The site on the flagellar secretion chaperone FliS, from Bacillota, poses a problem of mixed chemistry. Its helices present leucine, methionine and aromatic side chains among acidic and basic ones, so a binder has to cover nonpolar surface without stranding charged groups away from water.

Target sequence: MAMANPYAKYQEQSVFTATPEELTLMLYDGCIKFINRAAIGIEDKNIEMTNTNIIKAQNIVRELNITLNMDYEVSKGLRPLYDYMHTRLIDANIKKDKEALEEVKGLVTDMRDTWKEAMKLARMNSR

Starting binder, an 84-residue minibinder: DDDDDDDDDDERKKELGKILLEYAKQQVKSIKERKKNGESEEISPEALIYLLLFLRVLARIMEGDDEDEVIELLEEVEDEFNNQ

This is the structural model for those sequences.
Amino acid sequence: MAMANPYAKYQEQSVFTATPEELTLMLYDGCIKFINRAAIGIEDKNIEMTNTNIIKAQNIVRELNITLNMDYEVSKGLRPLYDYMHTRLIDANIKKDKEALEEVKGLVTDMRDTWKEAMKLARMNSR
Amino acid sequence: DDDDDDDDDDERKKELGKILLEYAKQQVKSIKERKKNGESEEISPEALIYLLLFLRVLARIMEGDDEDEVIELLEEVEDEFNNQ
């Protein structure tokens, strides 16, 4: 079971013992943060700030997509959605399109809120 | 009115949404059939979480009647999750 934990390197580095589910929440929060910074970059016409933060958001979306548990049939639906988000971030960077950033931010925010609520329910049910 | 470059992205989004809506319906139906048949092996809590993530994102992408269909599916899954 330990070899199936893709977050093990972060747990060892931080000394903090976060569960895989908590690390996923941190990825969602980080993605939202970088999208917010990229939007500021577009407003300020700061190309370097925009590019840097969009690339960081793209990397997080890729990490979420790569770490999907493909044993579940429903994961096959999530993969195209993450691919869509990744493509929209690339397009937002090329066009400096704040509306595309807001679209992806809305999607990631919905996913984070859903994940957080589901974690609470799973803890209650698992005892 | 010069939105020609963006039309391909809109068409891809709409086509993606249609495909995923049909997929979502099949996933919810499968879960309900497993419970109805009394199978002892319940769907994994993680898989239910993934399904909730999927439906919530899909609801944000879809509009009008299709969004209403996704919201109905979402409510069905939330009921299954709370009763587990």

In the starting model, the binder's second helix lies along the target's L78, L81, M111 and W115, its first helix runs beside the target's E73 to Y84, and the loop between them meets the target's Y72. All structures here are predicted, and every verdict on binding is computed from them, not measured. Each trial replaces binder residues in the parent sequence, meaning the best design up to that point.

The first trial is Q84N, at the binder's C-terminus, where the glutamine only grazes the target's N125. Predicted affinity is essentially unchanged, and the parent sequence stays. The shorter asparagine makes no lasting contact, so this chain end probably contributes little with either amide.

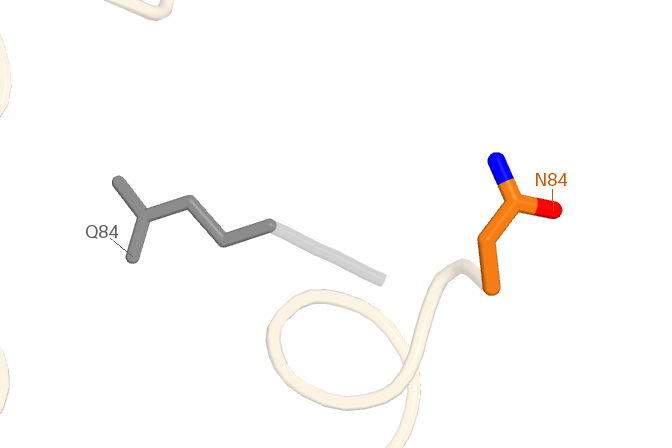
Q84N, with the old binder laid onto the new pose and no target residue near enough to draw; close-ups show old side chains in gray, new ones in orange and target residues in blue. Dashes in these pictures mark polar contacts in a single prediction; a bond that most other predictions lack is treated as absent in the text.

Trial 2 makes I61F in the second helix, where isoleucine just reaches the target's L81 and L107. The replacement is predicted to boost binding greatly and enters the parent sequence. Phenylalanine packs against the target's L81 and Y84, and the first helix gains contacts too: binder L20 with target P80, and binder Q27 with target E73 and V74. The ring likely fills nonpolar space that isoleucine leaves open.

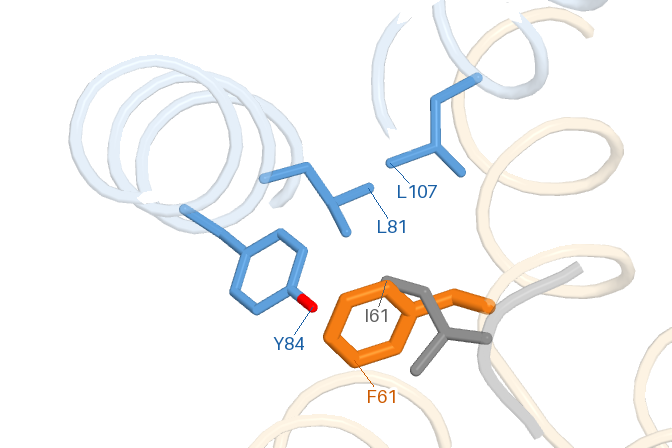
I61F with the target's L81, Y84 and L107.

Trial 3 combines Q27E/F54Y. Q27, in the first helix, rests on the target's E73 and V74, while F54, in the second, covers the target's V74, G77, L78 and L81. The predicted effect is strongly negative, and neither replacement is kept. E27 loses the target's E73, Y54 loses L81, and binder Y23 also lets go of E73. An acid beside an acid could be responsible, as could a hydroxyl in a nonpolar patch, but the pair cannot be separated here.

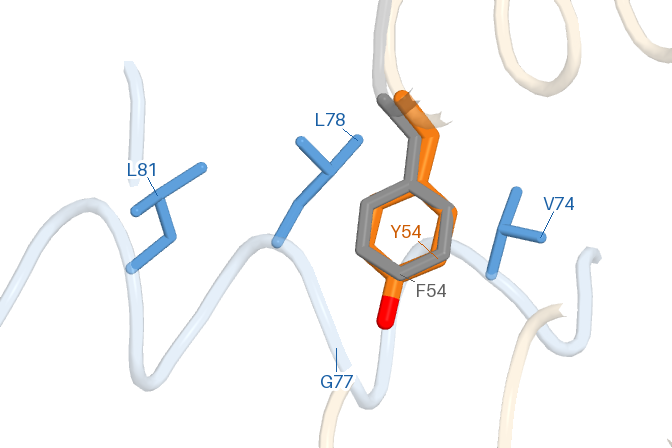
F54Y with the target's V74, G77, L78 and L81.

Near the start of the second helix, trial 4 introduces E46V. The glutamate both packs against and hydrogen-bonds to Y72 in the target's loop. Predicted affinity falls, so E46 stays. Valine still touches the tyrosine but has no polar group to offer it, and the missing hydrogen bond is the likely cost.

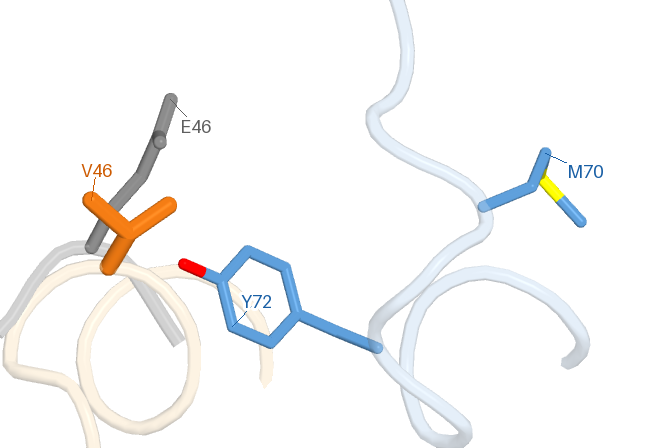
E46V with the target's M70 and Y72.

Trial 5 is F54W, enlarging the ring that lies over the target's V74, G77, L78 and L81. It is strongly disfavored by the calculation and is dropped. No reliable bound arrangement emerges, so there are no new contacts to interpret. Plausibly, the space over the target's glycine accommodates a phenyl ring but not the wider indole.

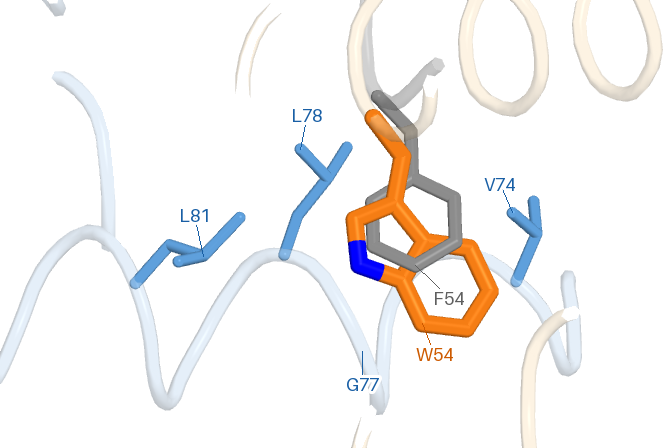
F54W with the target's V74, G77, L78 and L81.

Trial 6 changes the second helix with Y50V/L53R. Y50 nestles among the target's L68, Y72, V74, L78 and W115, and L53 lies against its M111, T114 and W115. Together the replacements are predicted to diminish binding sharply, and the parent sequence stands. The model cannot place this binder with confidence. Removing a large ring and bringing a charge into nonpolar surroundings could each do harm, and their shares are unknown.

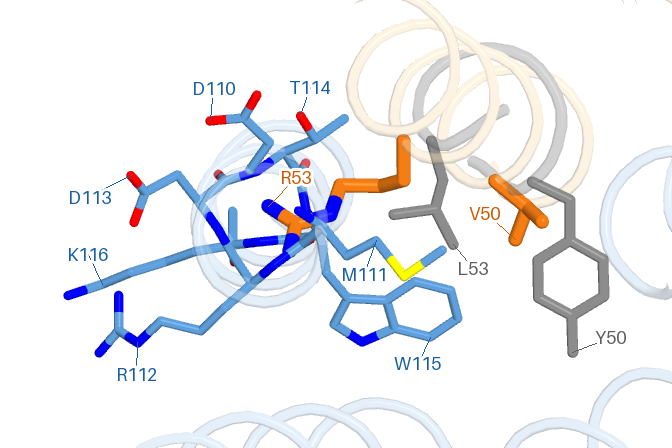
Y50V/L53R, laid onto the earlier design's pose, with the target's D110 through K116.

In trial 7 the replacement is Y23S. This first-helix tyrosine lies on the target's E73, K76 and G77 and hydrogen-bonds to the backbone of E73. The predicted effect is negative, and tyrosine is retained. Serine makes no persistent contact, although binder Q27 picks up a hydrogen bond to the backbone of target V74. A hydroxyl alone apparently cannot do the job without the ring's reach and surface.

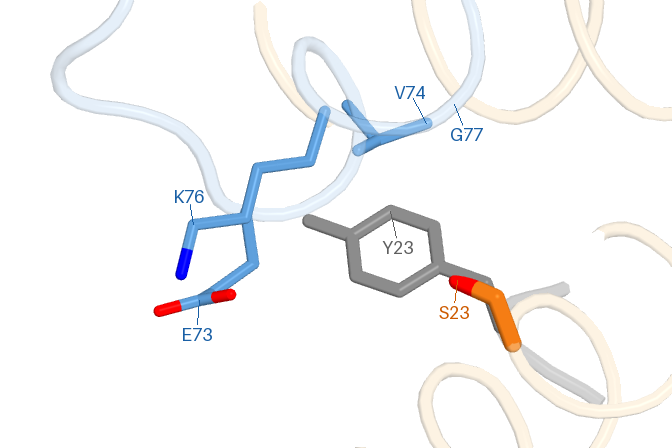
Y23S with the target's E73, V74, K76 and G77.

Trial 8 tests R60Q in the second helix. The arginine stretches across the target's G106, L107 and D110, hydrogen-bonding to the G106 backbone and forming a salt bridge with D110. Predicted affinity falls steeply, so the replacement is discarded. Glutamine keeps the packing on G106 and L107 but neither polar interaction, and binder L16 loses touch with target Y84. The position seems to depend on arginine's charged tip.

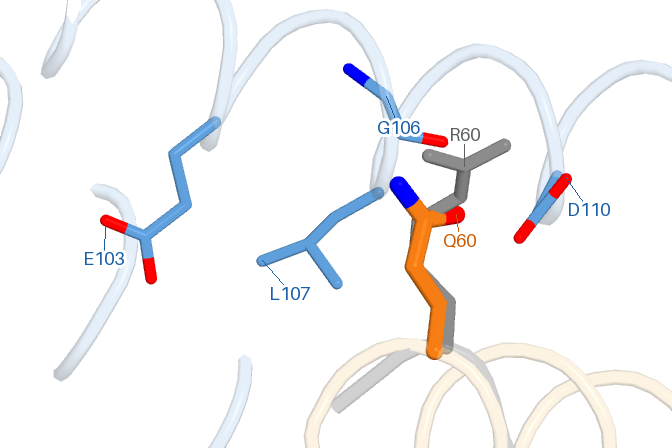
R60Q with the target's E103, G106, L107 and D110.

Trial 9, I49V, trims a second-helix side chain that sits against the target's W115 and A118. The calculation finds no real difference, and the parent sequence is left as it is. Valine reaches the same target residues, which suggests that isoleucine's extra carbon is dispensable. Binder Q27 slips off target V74 without evident cost.

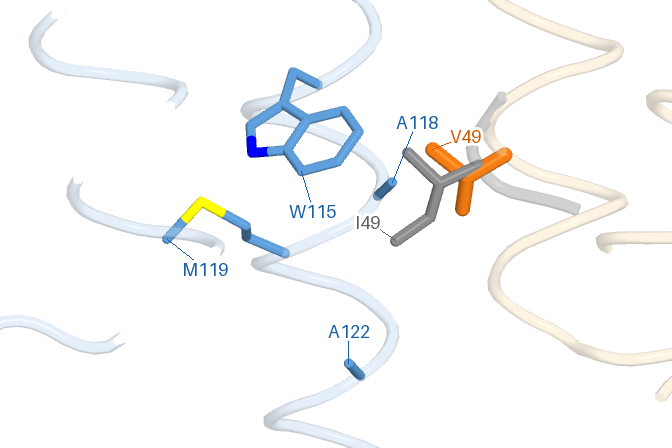
I49V with the target's W115, A118, M119 and A122.

The neighboring position changes in trial 10, L48F, where leucine has no consistent contact with the target. Predicted binding stays about level, and L48 remains. Phenylalanine does not engage the target either, so the added nonpolar surface presumably has nothing there to cover.

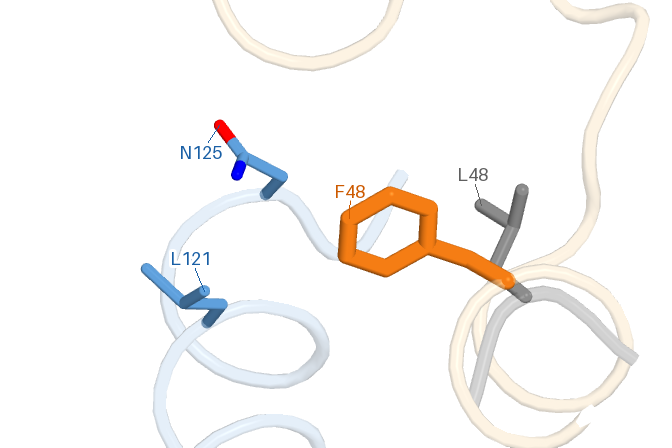
L48F with the target's L121 and N125.

Trial 11 makes L53G, removing the side chain that packs against the target's M111, T114 and W115. The calculation disfavors it heavily, and leucine is kept. Glycine only brushes T114. It probably leaves a cavity in the middle of the interface, and its flexibility may also weaken the helix. Changing position 53 is thus enough for a large predicted loss, though this does not settle what arginine does there.

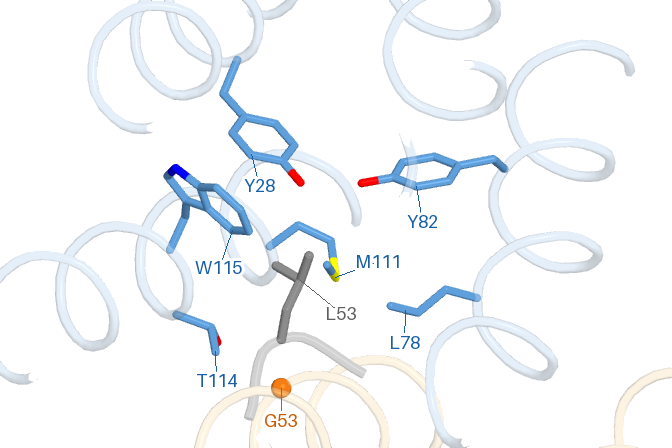
L53G with the target's Y28, L78, Y82, M111, T114 and W115.

One helical turn along, trial 12 places V57P where valine contacts the target's L81, L107 and M111. This is predicted to diminish binding and is not carried forward. Proline keeps those neighbors and adds the target's D110, but more distant packing disappears: binder Y23 on target E73, binder S44 on target Y72, and binder Y50 on target W115. Since proline lacks a backbone NH, it may distort the helix and shift other parts of the interface.

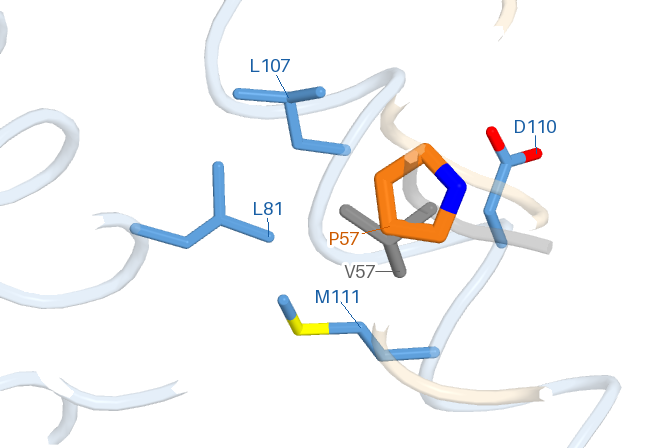
V57P with the target's L81, L107, D110 and M111.

Trial 13 reverses a charge in the first helix with D9R. The aspartate has no stable contact in the parent sequence, though in the starting model it lies near the target's acidic D91. Predicted affinity rises, and R9 joins the parent sequence. The arginine packs on the target's R88, binder D6 gains a salt bridge with target K95, and binder L16 leaves target Y84. The contacts explain this only partly, since R9 sits near the like charges of R88 and K95. The new packing and the salt bridge may outweigh that repulsion.

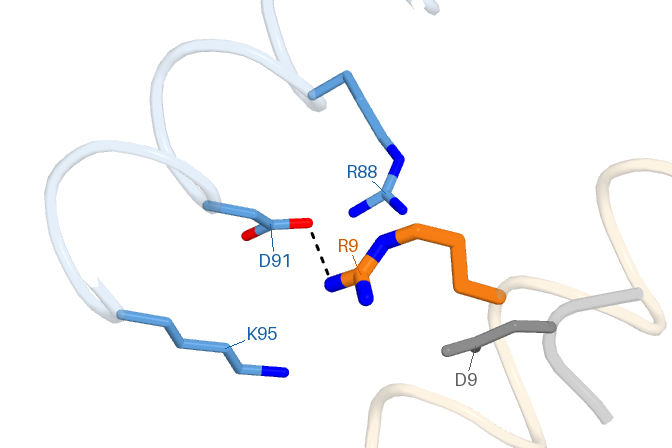
D9R with the target's R88, D91 and K95.

Trial 14, F61I, restores the original residue in place of the ring now packed on the target's L81, Y84 and L107. The predicted effect is large and negative, so F61 stays. The complex no longer settles into a trustworthy pose. Read with trial 2, this supports the inference that isoleucine fills the space poorly, whether the binder carries D9 or R9.

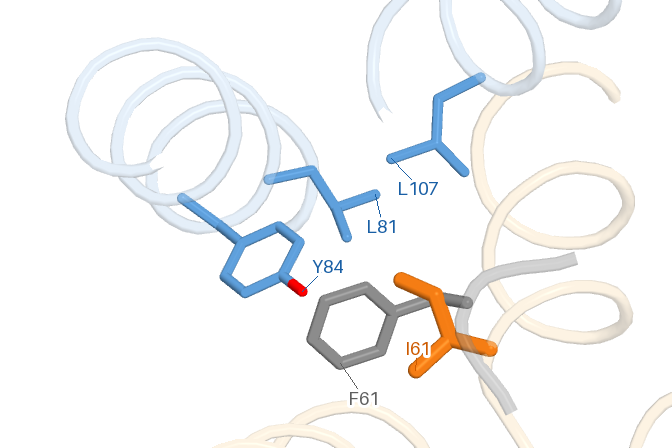
F61I with the target's L81, Y84 and L107.

Trial 15 is Q27A, shortening a side chain that currently leans on the target's E73. Predicted affinity falls a long way, and the parent sequence is unchanged. Alanine touches the target's V74 instead, binder Y23 loses both its packing and its backbone hydrogen bond at E73, and the salt bridge from binder D6 to target K95 disappears. The same Y23 contacts vanish in trial 3, hinting that position 27 helps seat the first helix against E73.

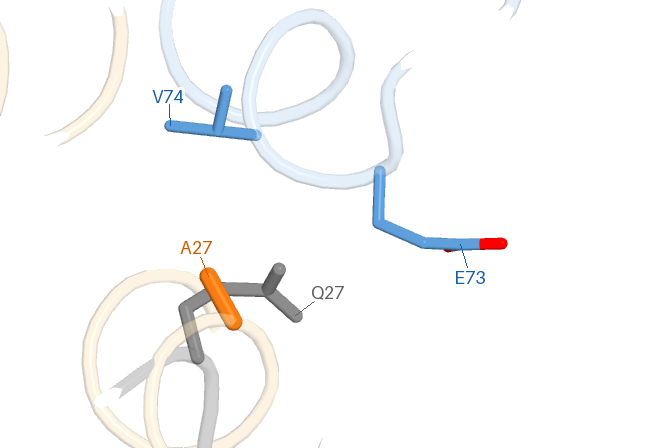
Q27A with the target's E73 and V74.

Trial 16 applies R60T to the arginine that bonds to the target's G106 backbone, lies over L107 and pairs with D110. The replacement is predicted to diminish binding substantially and is set aside. Threonine touches L107 and hydrogen-bonds to D110, but loses G106 and the salt bridge. Taken with the glutamine result, this suggests that a neutral polar group cannot stand in for a long, positive side chain here.

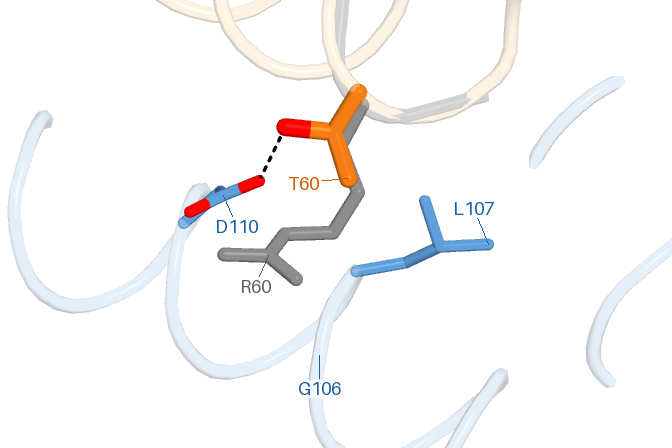
R60T with the target's G106, L107 and D110.

In trial 17, F61W puts a larger ring where phenylalanine meets the target's L81, Y84 and L107. It is strongly disfavored by the calculation, and phenylalanine remains. Tryptophan touches the same residues, so its own contacts do not explain the loss. However, binder K13 comes off target Y84 and binder D6 loses target K95, as if the extra bulk were nudging the first helix away.

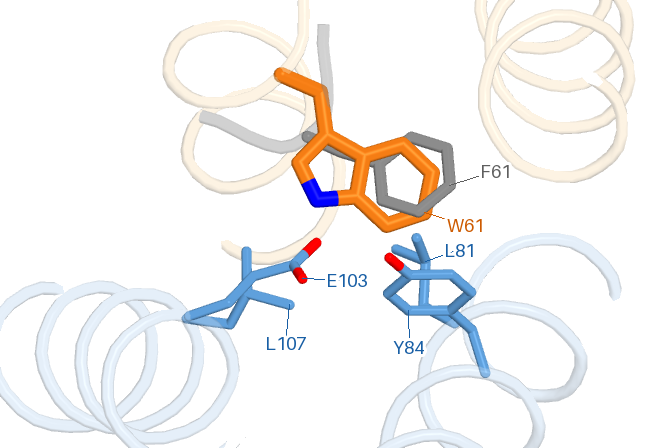
F61W with the target's L81, Y84, E103 and L107.

Trial 18 makes E46D, shortening the acid that packs on and hydrogen-bonds to the target's Y72. The predicted effect is negative, and E46 is retained. Aspartate keeps the packing but loses the bond and lies near the target's similarly charged E21. Binder Y50 also loses its hydrogen bond to the backbone of target N69 and its packing on V74. Both valine and aspartate miss the Y72 bond, which points to a need for glutamate's reach as well as its polarity.

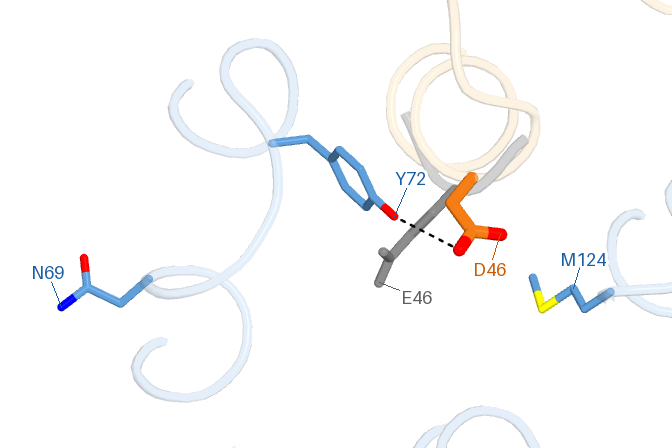
E46D with the target's N69, Y72 and M124.

Trial 19 pairs Q27V/A47E. Q27 rests on the target's E73, and A47, early in the second helix, touches the target's Y72. The combination is favored by the calculation, and both replacements are carried forward. V27 packs on E73 and V74 together, and E47 stays against Y72, while binder S44 stops packing on Y72 and binder L51 leaves V74. Valine may bridge its neighbors better, or glutamate may offer the tyrosine more surface, but neither is tested alone.

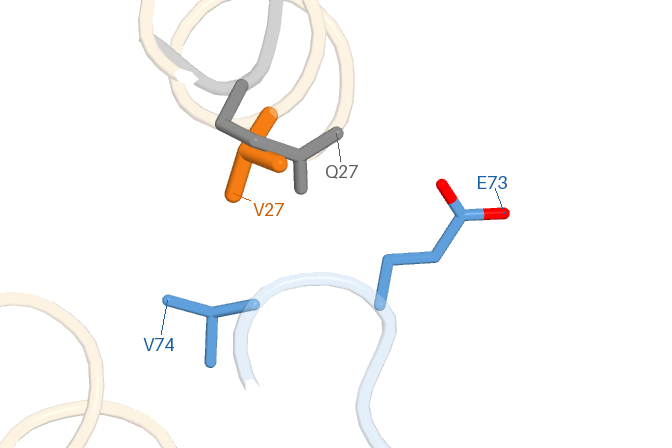
Q27V with the target's E73 and V74.

The best design overall carries D9R/Q27V/A47E/I61F. It has a confidently modelled interface and is predicted to bind far better than the starting design.

Final sequence: DDDDDDDDRDERKKELGKILLEYAKQVVKSIKERKKNGESEEISPEELIYLLLFLRVLARFMEGDDEDEVIELLEEVEDEFNNQ

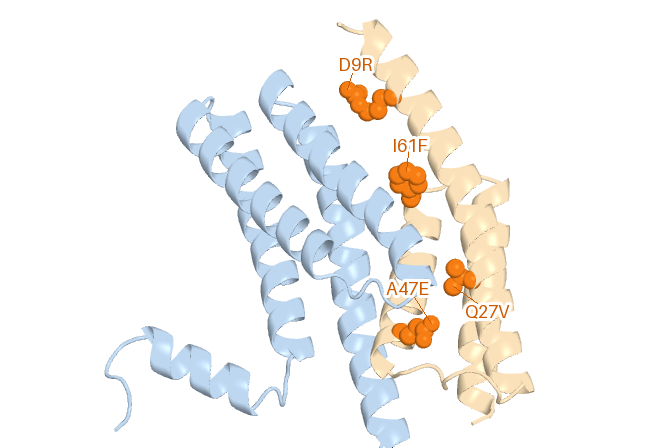
The whole final complex, with the target in pale blue, the binder in pale orange and side chains that differ from the start as orange spheres.

The predictions favor an intact second helix with closely fitted side chains along the target's nonpolar groove. Binder F54 covers the target's G77, L78 and L81, and binder F61 meets its L81, Y84 and L107. Tryptophan is disfavored at both positions, as is isoleucine at 61. Binder L53 and V57 supply aliphatic packing on target M111, where glycine at 53 and proline at 57 are best avoided. Binder Y50 is extensively packed between the target's loop and W115, though its contribution is not isolated.

Around that core, the calculations favor polar groups with enough reach: binder R60 for the target's D110 and G106 backbone, binder E46 for its Y72, and binder Y23 for its E73 backbone. The shorter substitutes tried all lower predicted affinity. Position 27 appears to need an uncharged side chain larger than alanine that stays against target E73, with valine favored in combination with E47. Arginine is preferred to aspartate at binder position 9, for reasons that remain uncertain. Binder positions 48, 49 and 84 tolerate the replacements tried, with no predicted gain.